# Substitutions in a minibinder against an Hpt domain-containing protein

The target is an Hpt domain-containing protein from Acidaminococcaceae, possibly a single domain of it.

Target sequence: MLSMESLKEYGVKTNEGLARCCNMEAFYFKMITASVNDANFDKLGKALEAKDLKEAFEAAHALKGVAGNLALDPLYDAICEIVEPLRAGEDRDYTEAYKKVTDARDRLIAII

Starting binder: NDEDWEAYEEFARAVERQAEEVERRGGEDAEEEMRRVRAAFQLARWWERVIKKKEEEEEEEEQ

In silico complex, binder last:
């Protein structure tokens, strides 16, 4: 169950995220719930399988923006690790970087 | 649904009021406060897209 305590245990800077939502706690929780169901997680995975680095970057960049604005630091940090090589167009094995992203998302899902 | 749109409208008004207050007051922290306001506007735009996408998906499934 989402709560300020469970979010803090996960690693969210709840004061920052709540302030960006004008202290509307229930709305902040709704946004977090929507963020972990974002279609860009699946789009990123499929683009990486297809070796479409441009599409992969666009998906990762969109996820980075939302995670950053909601102060979801563990998820944001994982996305940053994948978004920068994708921005540079590096043709590398992204399996471990993508797993870090989905693991961070899944750990957040587990507290909803 | 109506609750999601009502939350959006309440949030958007709150962000606008905060932006106006920061501009009126100014001060040492104005730049950091305005960065928070920009993040809030980005979240509002993103939330609007979330609601619209849900409505589009529901319409497609009904067809």

All structures here are modelled, and all binding effects are predicted from those models rather than measured.

## 1. A40→V

A40, on the binder's second helix, only grazes target R20. Scoring places A40→V far below the running best, here the starting design, in predicted binding. V40 rests against R20, but binder A39 loses that contact and binder Q42 loses its hydrogen bond to target N69. The branched side chain may wedge the surfaces apart.

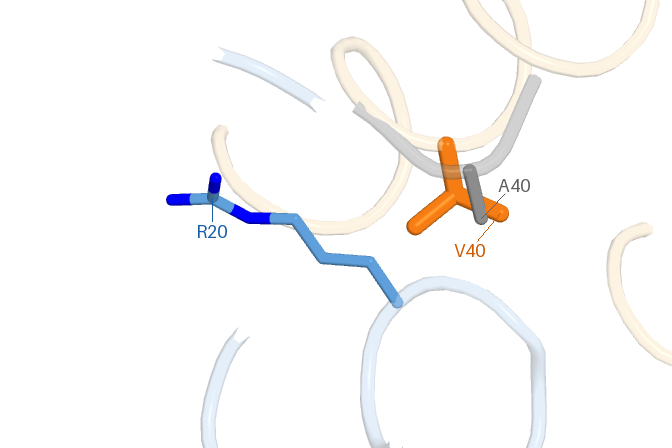
A40→V beside target R20, with the old side chain gray, the new one orange and target residues blue. Here and below, any dashes link polar atoms that lie close in one sampled model; the text follows the consensus of the predictions, so the two can differ.

## 2. E33→K

Binder E33, on the second helix, has no lasting target contact. Neither the variant nor the running best is predicted to bind appreciably better, so E33 stays. K33 is also unengaged, which probably explains why reversing the charge matters little.

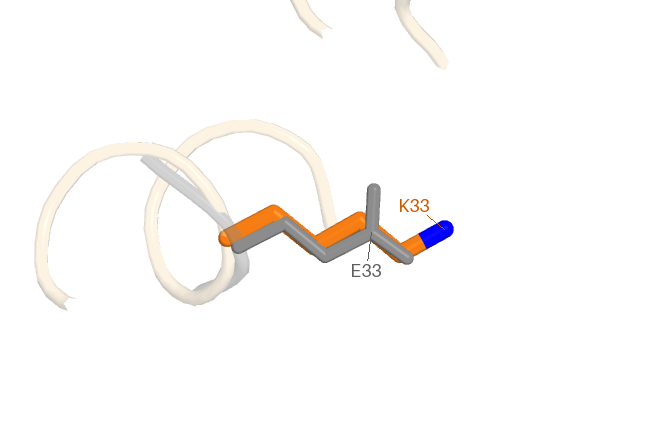
E33→K, with no target residue near enough to draw.

## 3. E10→K and W47→S

Binder E10, on the first helix, touches target M24, while W47, on the second, covers target F27, K30 and M31. Predicted binding under the pair is impaired. K10 still reaches M24, but S47 keeps only M31, and binder A7 and L43 lose target F27 and M31 respectively. Removing the large ring is the likelier cause, although neither substitution is isolated.

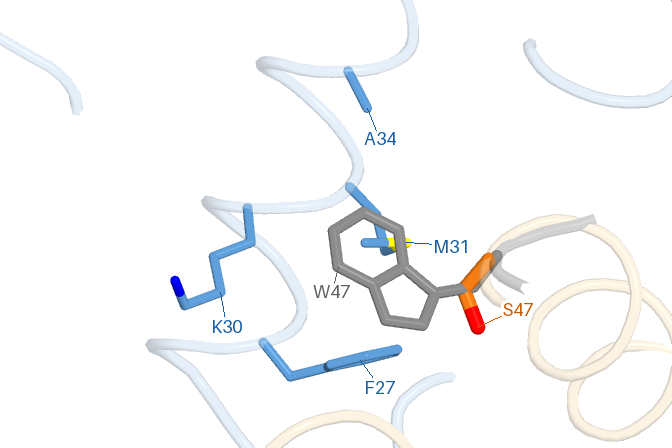
W47→S beside target F27, K30, M31 and A34.

## 4. V15→I

Binder V15, on the first helix, brushes target C22. V15→I is predicted to help binding and enters the running best. Isoleucine adds a little hydrophobic bulk but meets C22 just as lightly, so the contacts do not explain the gain.

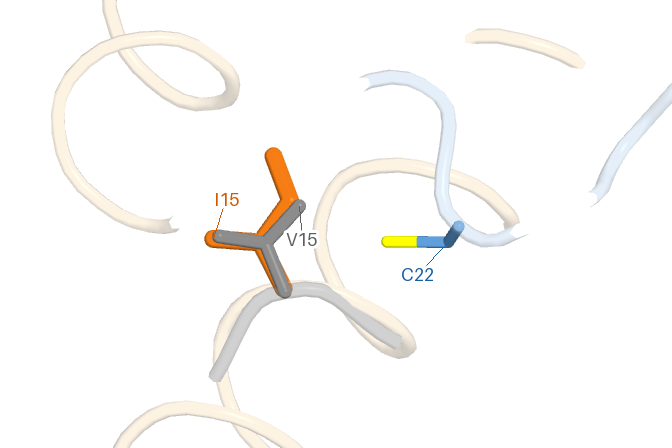
V15→I beside target C22.

## 5. F11→Q and L43→N

Binder F11, on the first helix, nestles against target C21, C22, M24 and F27, while L43, on the second, meets target M31, N69 and L70. Predicted binding falls far below that of the running best. The candidate cannot be placed reliably on the target, plausibly because polar amides replace side chains suited to a largely hydrophobic surface.

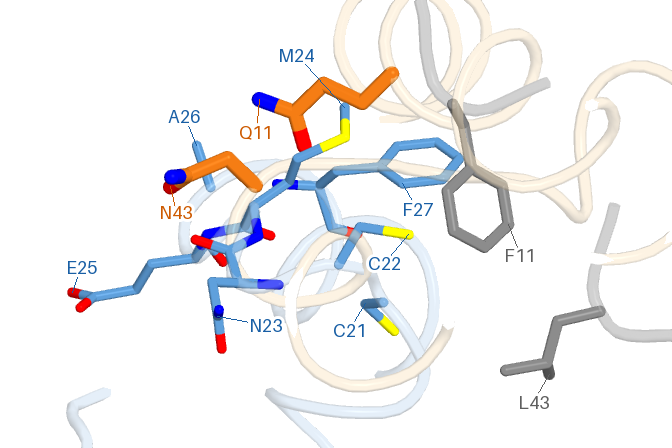
F11→Q and L43→N laid onto the earlier pose, near target residues C21 through F27.

## 6. F11→D and A40→D

Binder F11 occupies the patch around target C21 and F27, and A40 lies at the edge of target R20. The running best is by far the better predicted binder. No dependable bound arrangement emerges for the candidate. Burying carboxylates is probably costly, though their separate effects are unknown.

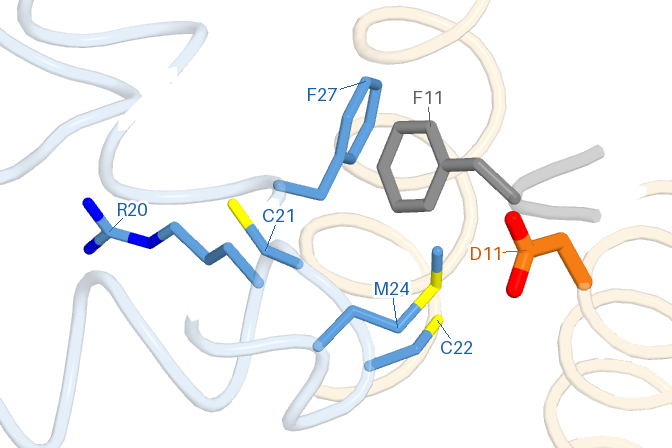
F11→D laid onto the earlier pose, near target R20, C21, C22, M24 and F27.

## 7. A14→R and I15→V

On the binder's first helix, A14 rests against target C22 and I15 skims it. Predicted binding is preserved, and the running best keeps A14 and I15. R14 touches target C22 and M24 and hydrogen-bonds to the C22 backbone, while binder F11 gains target M31. These additions may offset the return to the less favored valine.

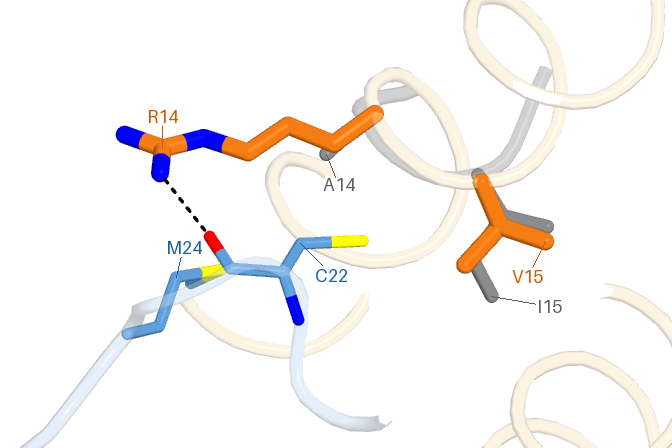
A14→R and I15→V beside target C22 and M24.

## 8. F11→W

Binder F11 lays its ring against target C21, C22, M24 and F27. F11→W is predicted to hinder binding severely. W11 keeps those partners, adds target M31 and hydrogen-bonds to the target R20 backbone, and binder W46 gains target L70. The contacts do not explain the loss, though the larger ring may fit only with strain.

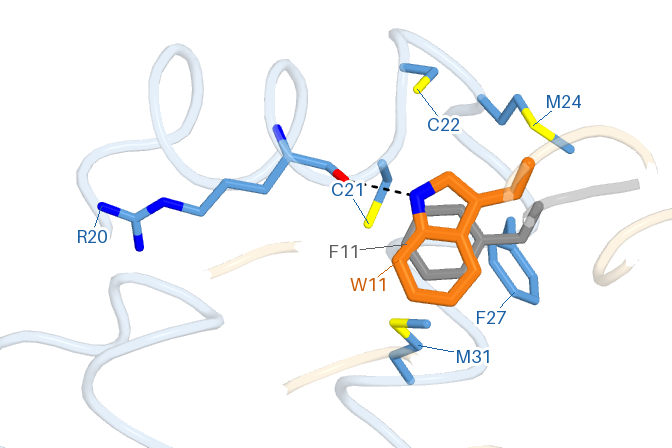
F11→W among target R20, C21, C22, M24, F27 and M31.

## 9. A12→M and A40→S

Binder A12, on the first helix, has no regular target partner, and A40 scarcely reaches target R20. Scoring puts this candidate's predicted binding above the running best, and both substitutions carry forward. S40 hydrogen-bonds to the R20 backbone, binder F11 gains target R20 and M31, and M12 remains unengaged. A small hydroxyl-bearing side chain plausibly suits this tight spot, but M12 may also contribute.

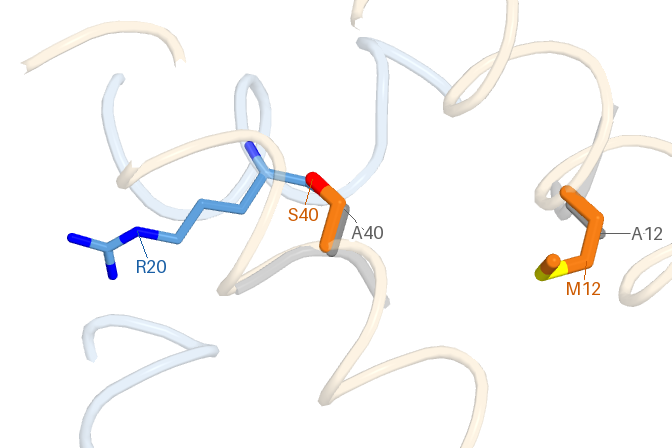
A40→S and A12→M, with target R20.

## 10. Q18→I and E59→A

Binder Q18, on the first helix, grazes target C22, while E59, late in the second, has no lasting contact. Neither design is the clearly better predicted binder, so the running best stands. I18 sits more firmly against C22 and A59 stays free, suggesting that extra contact at this edge is worth little.

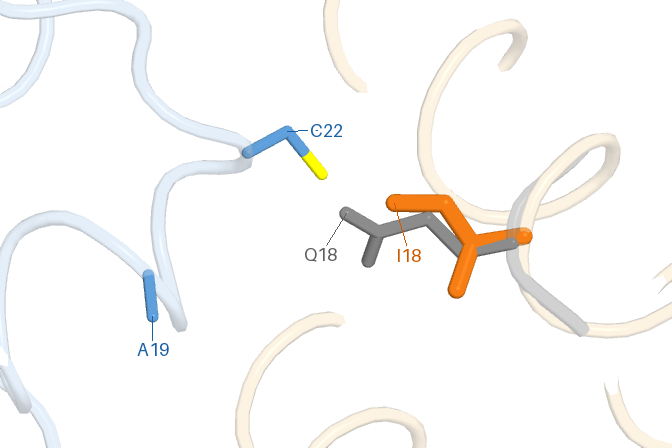
Q18→I near target A19 and C22.

## 11. R36→T and W46→F

On the binder's second helix, R36 touches target A19 and R20, while W46 covers target M31, A34, S35 and V66 and hydrogen-bonds to D38. Predicted binding is preserved, and neither substitution is kept. T36 loses A19, and F46 loses only the hydrogen bond. Binder R49 gains a salt bridge to target D38 and binder V50 reaches A34, possibly compensating.

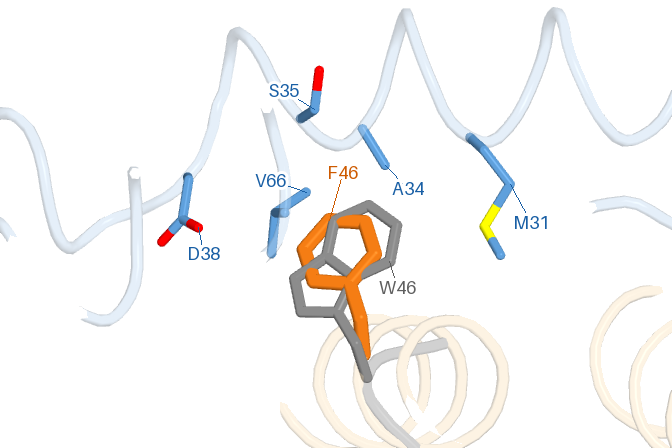
W46→F beside target M31, A34, S35, D38 and V66.

## 12. W46→F and E61→A

Binder W46 spans the patch around target A34 and bonds to D38, whereas E61, near the chain's end, has no steady partner. The pair is predicted to be binding-neutral and is not adopted. F46 holds the same patch, the binder's R49 and V50 contacts appear again, and its F11 loses target M31. An aromatic ring seems sufficient here without tryptophan's hydrogen bond.

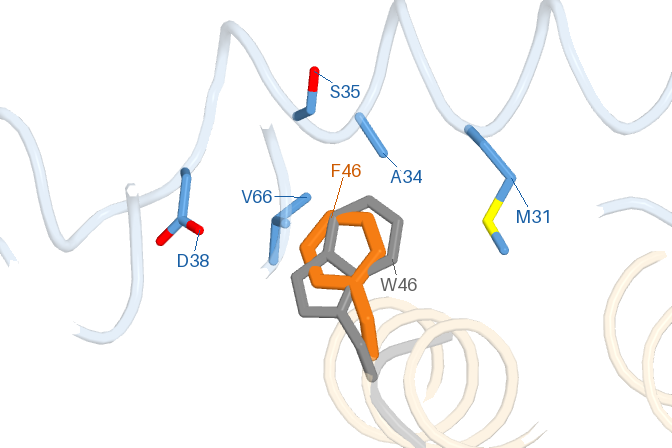
W46→F with target M31, A34, S35, D38 and V66.

## 13. W47→M

Binder W47 lies across target F27, K30 and M31. In predicted binding, W47→M comes in below the running best. M47 retains F27 and M31 but not K30, and binder F11 loses M31. Together with the serine candidate, this suggests that the site favors a broad ring over smaller side chains, even hydrophobic ones.

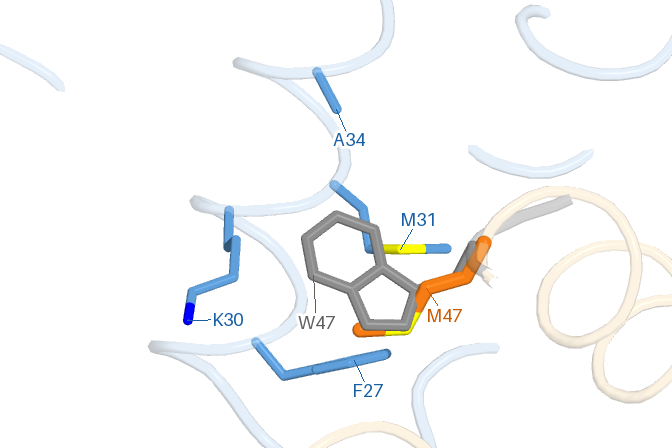
W47→M beside target F27, K30, M31 and A34.

## 14. F11→Y and L43→M

Binder F11 now touches target R20, C21, C22, M24, F27 and M31, and L43 meets target M31, N69 and L70. Of the two designs, the better predicted binder is the running best. Y11 hydrogen-bonds to the R20 backbone and M43 keeps leucine's partners, but binder R36 loses target A19 and R20, and A39 also loses R20. Either new shape could be nudging the second helix away.

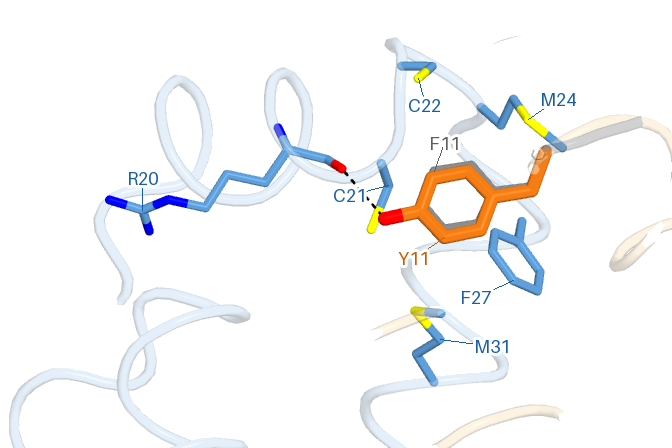
F11→Y among target R20, C21, C22, M24, F27 and M31.

## 15. E10→R and Q42→D

Binder E10 leans on target M24, and Q42, on the second helix, hydrogen-bonds to target N69. Computed binding is preserved, leaving the running best unchanged. R10 and D42 only brush those partners, so neither original interaction appears essential.

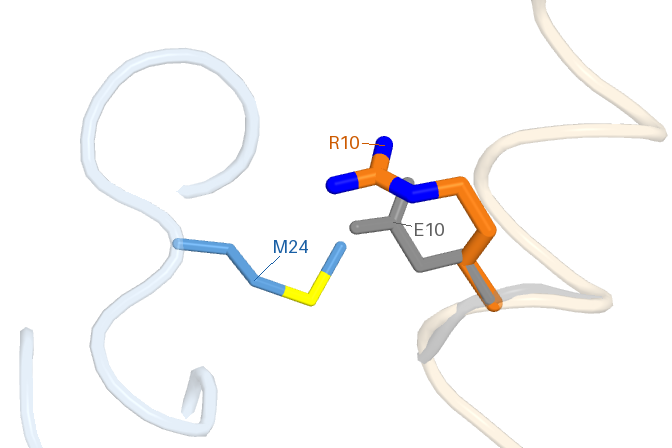
E10→R beside target M24.

## 16. F11→D and A39→M

Binder F11 fills the patch around target C21 and F27, and A39, on the second helix, touches target R20. The pair is predicted to hinder binding greatly. The binder shifts, with D11 keeping only F27 and forming a salt bridge to target K30, and M39 reaching target R20 and N69. Other contacts form, but binder A7, E10 and A14 lose theirs. The salt bridge probably cannot repay the loss of a buried ring, though M39 may share responsibility.

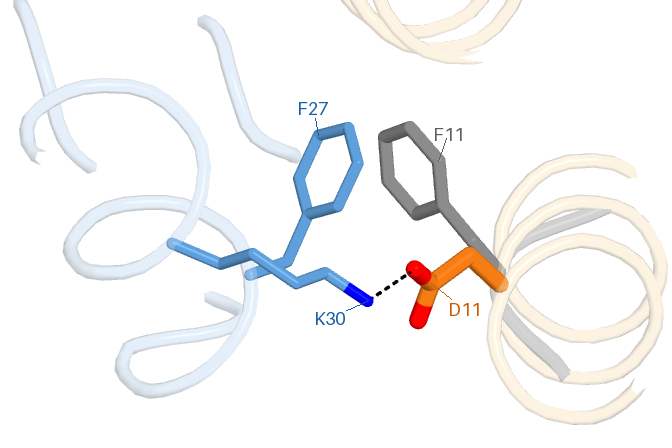
F11→D near target F27 and K30, with the old binder laid onto the new pose.

## 17. E3→D and L43→E

Binder E3, early in the first helix, skims target K30, while L43 sits against target M31, N69 and L70. Scoring places predicted binding far below the running best. D3 has no lasting contact, E43 loses L70, binder F11 loses M31, and binder R36 leaves target A19 and R20. A charge in leucine's mostly nonpolar site is the likelier cause, although it is not tested alone.

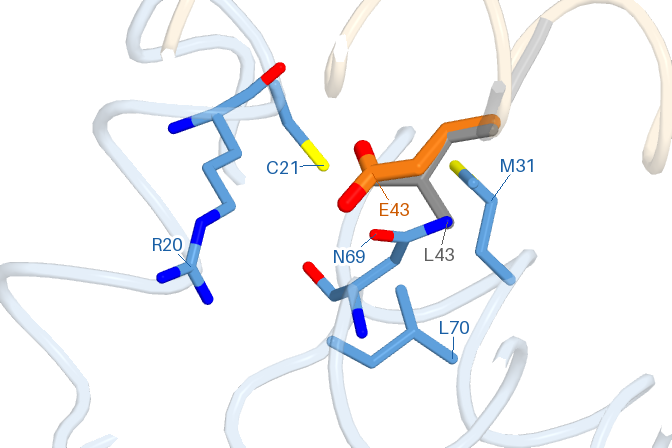
L43→E near target R20, C21, M31, N69 and L70.

## 18. R36→T

Binder R36 rests against target A19 and R20. Neither design is predicted to bind noticeably better, so R36 stays. T36 reaches both residues, suggesting that arginine's length and charge are unnecessary here.

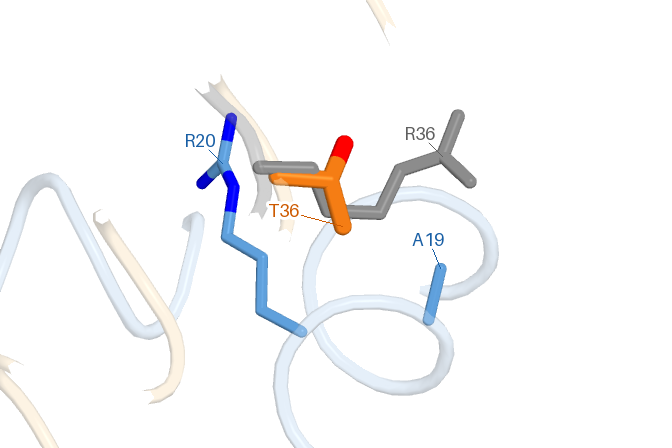
R36→T beside target A19 and R20.

## What the target wants

The best design overall is candidate 9, which carries A12→M, V15→I and A40→S. It has a confidently modelled interface and is predicted to bind far better than the start.

Final binder: NDEDWEAYEEFMRAIERQAEEVERRGGEDAEEEMRRVRASFQLARWWERVIKKKEEEEEEEEQ

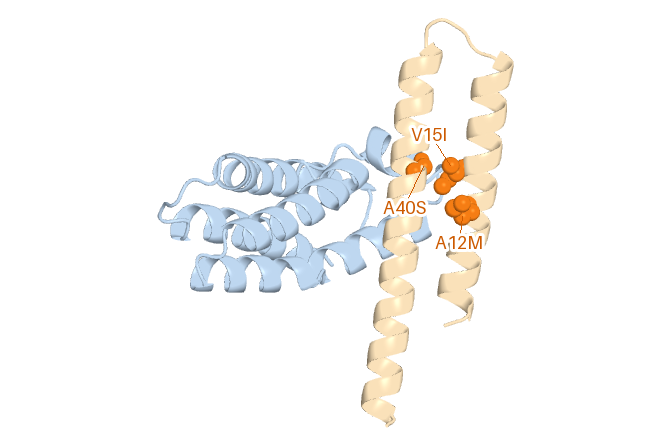
The final complex, with the target pale blue, the binder pale orange and side chains that differ from the start as orange spheres.

The predictions favor a hydrophobic face built from binder F11, L43, W46 and W47, gathered around target M31. Position 11 does best as phenylalanine, against target C21, C22, M24 and F27. Position 47 favors tryptophan's broad ring, while position 46 accepts tryptophan or phenylalanine. Leucine appears preferable at 43, although it is only ever replaced alongside another residue.

Around this core, the predictions favor isoleucine at binder position 15 and a small residue at 40, where serine, introduced together with M12, bonds to the target R20 backbone. Binder positions 10, 18, 33, 36 and 42 appear more tolerant. The predictions argue against polar or charged replacements at 11 and 43, larger rings at 11, branching at 40 and smaller side chains at 47. An added hydrogen bond or salt bridge seems unable to rescue a poor fit in the core.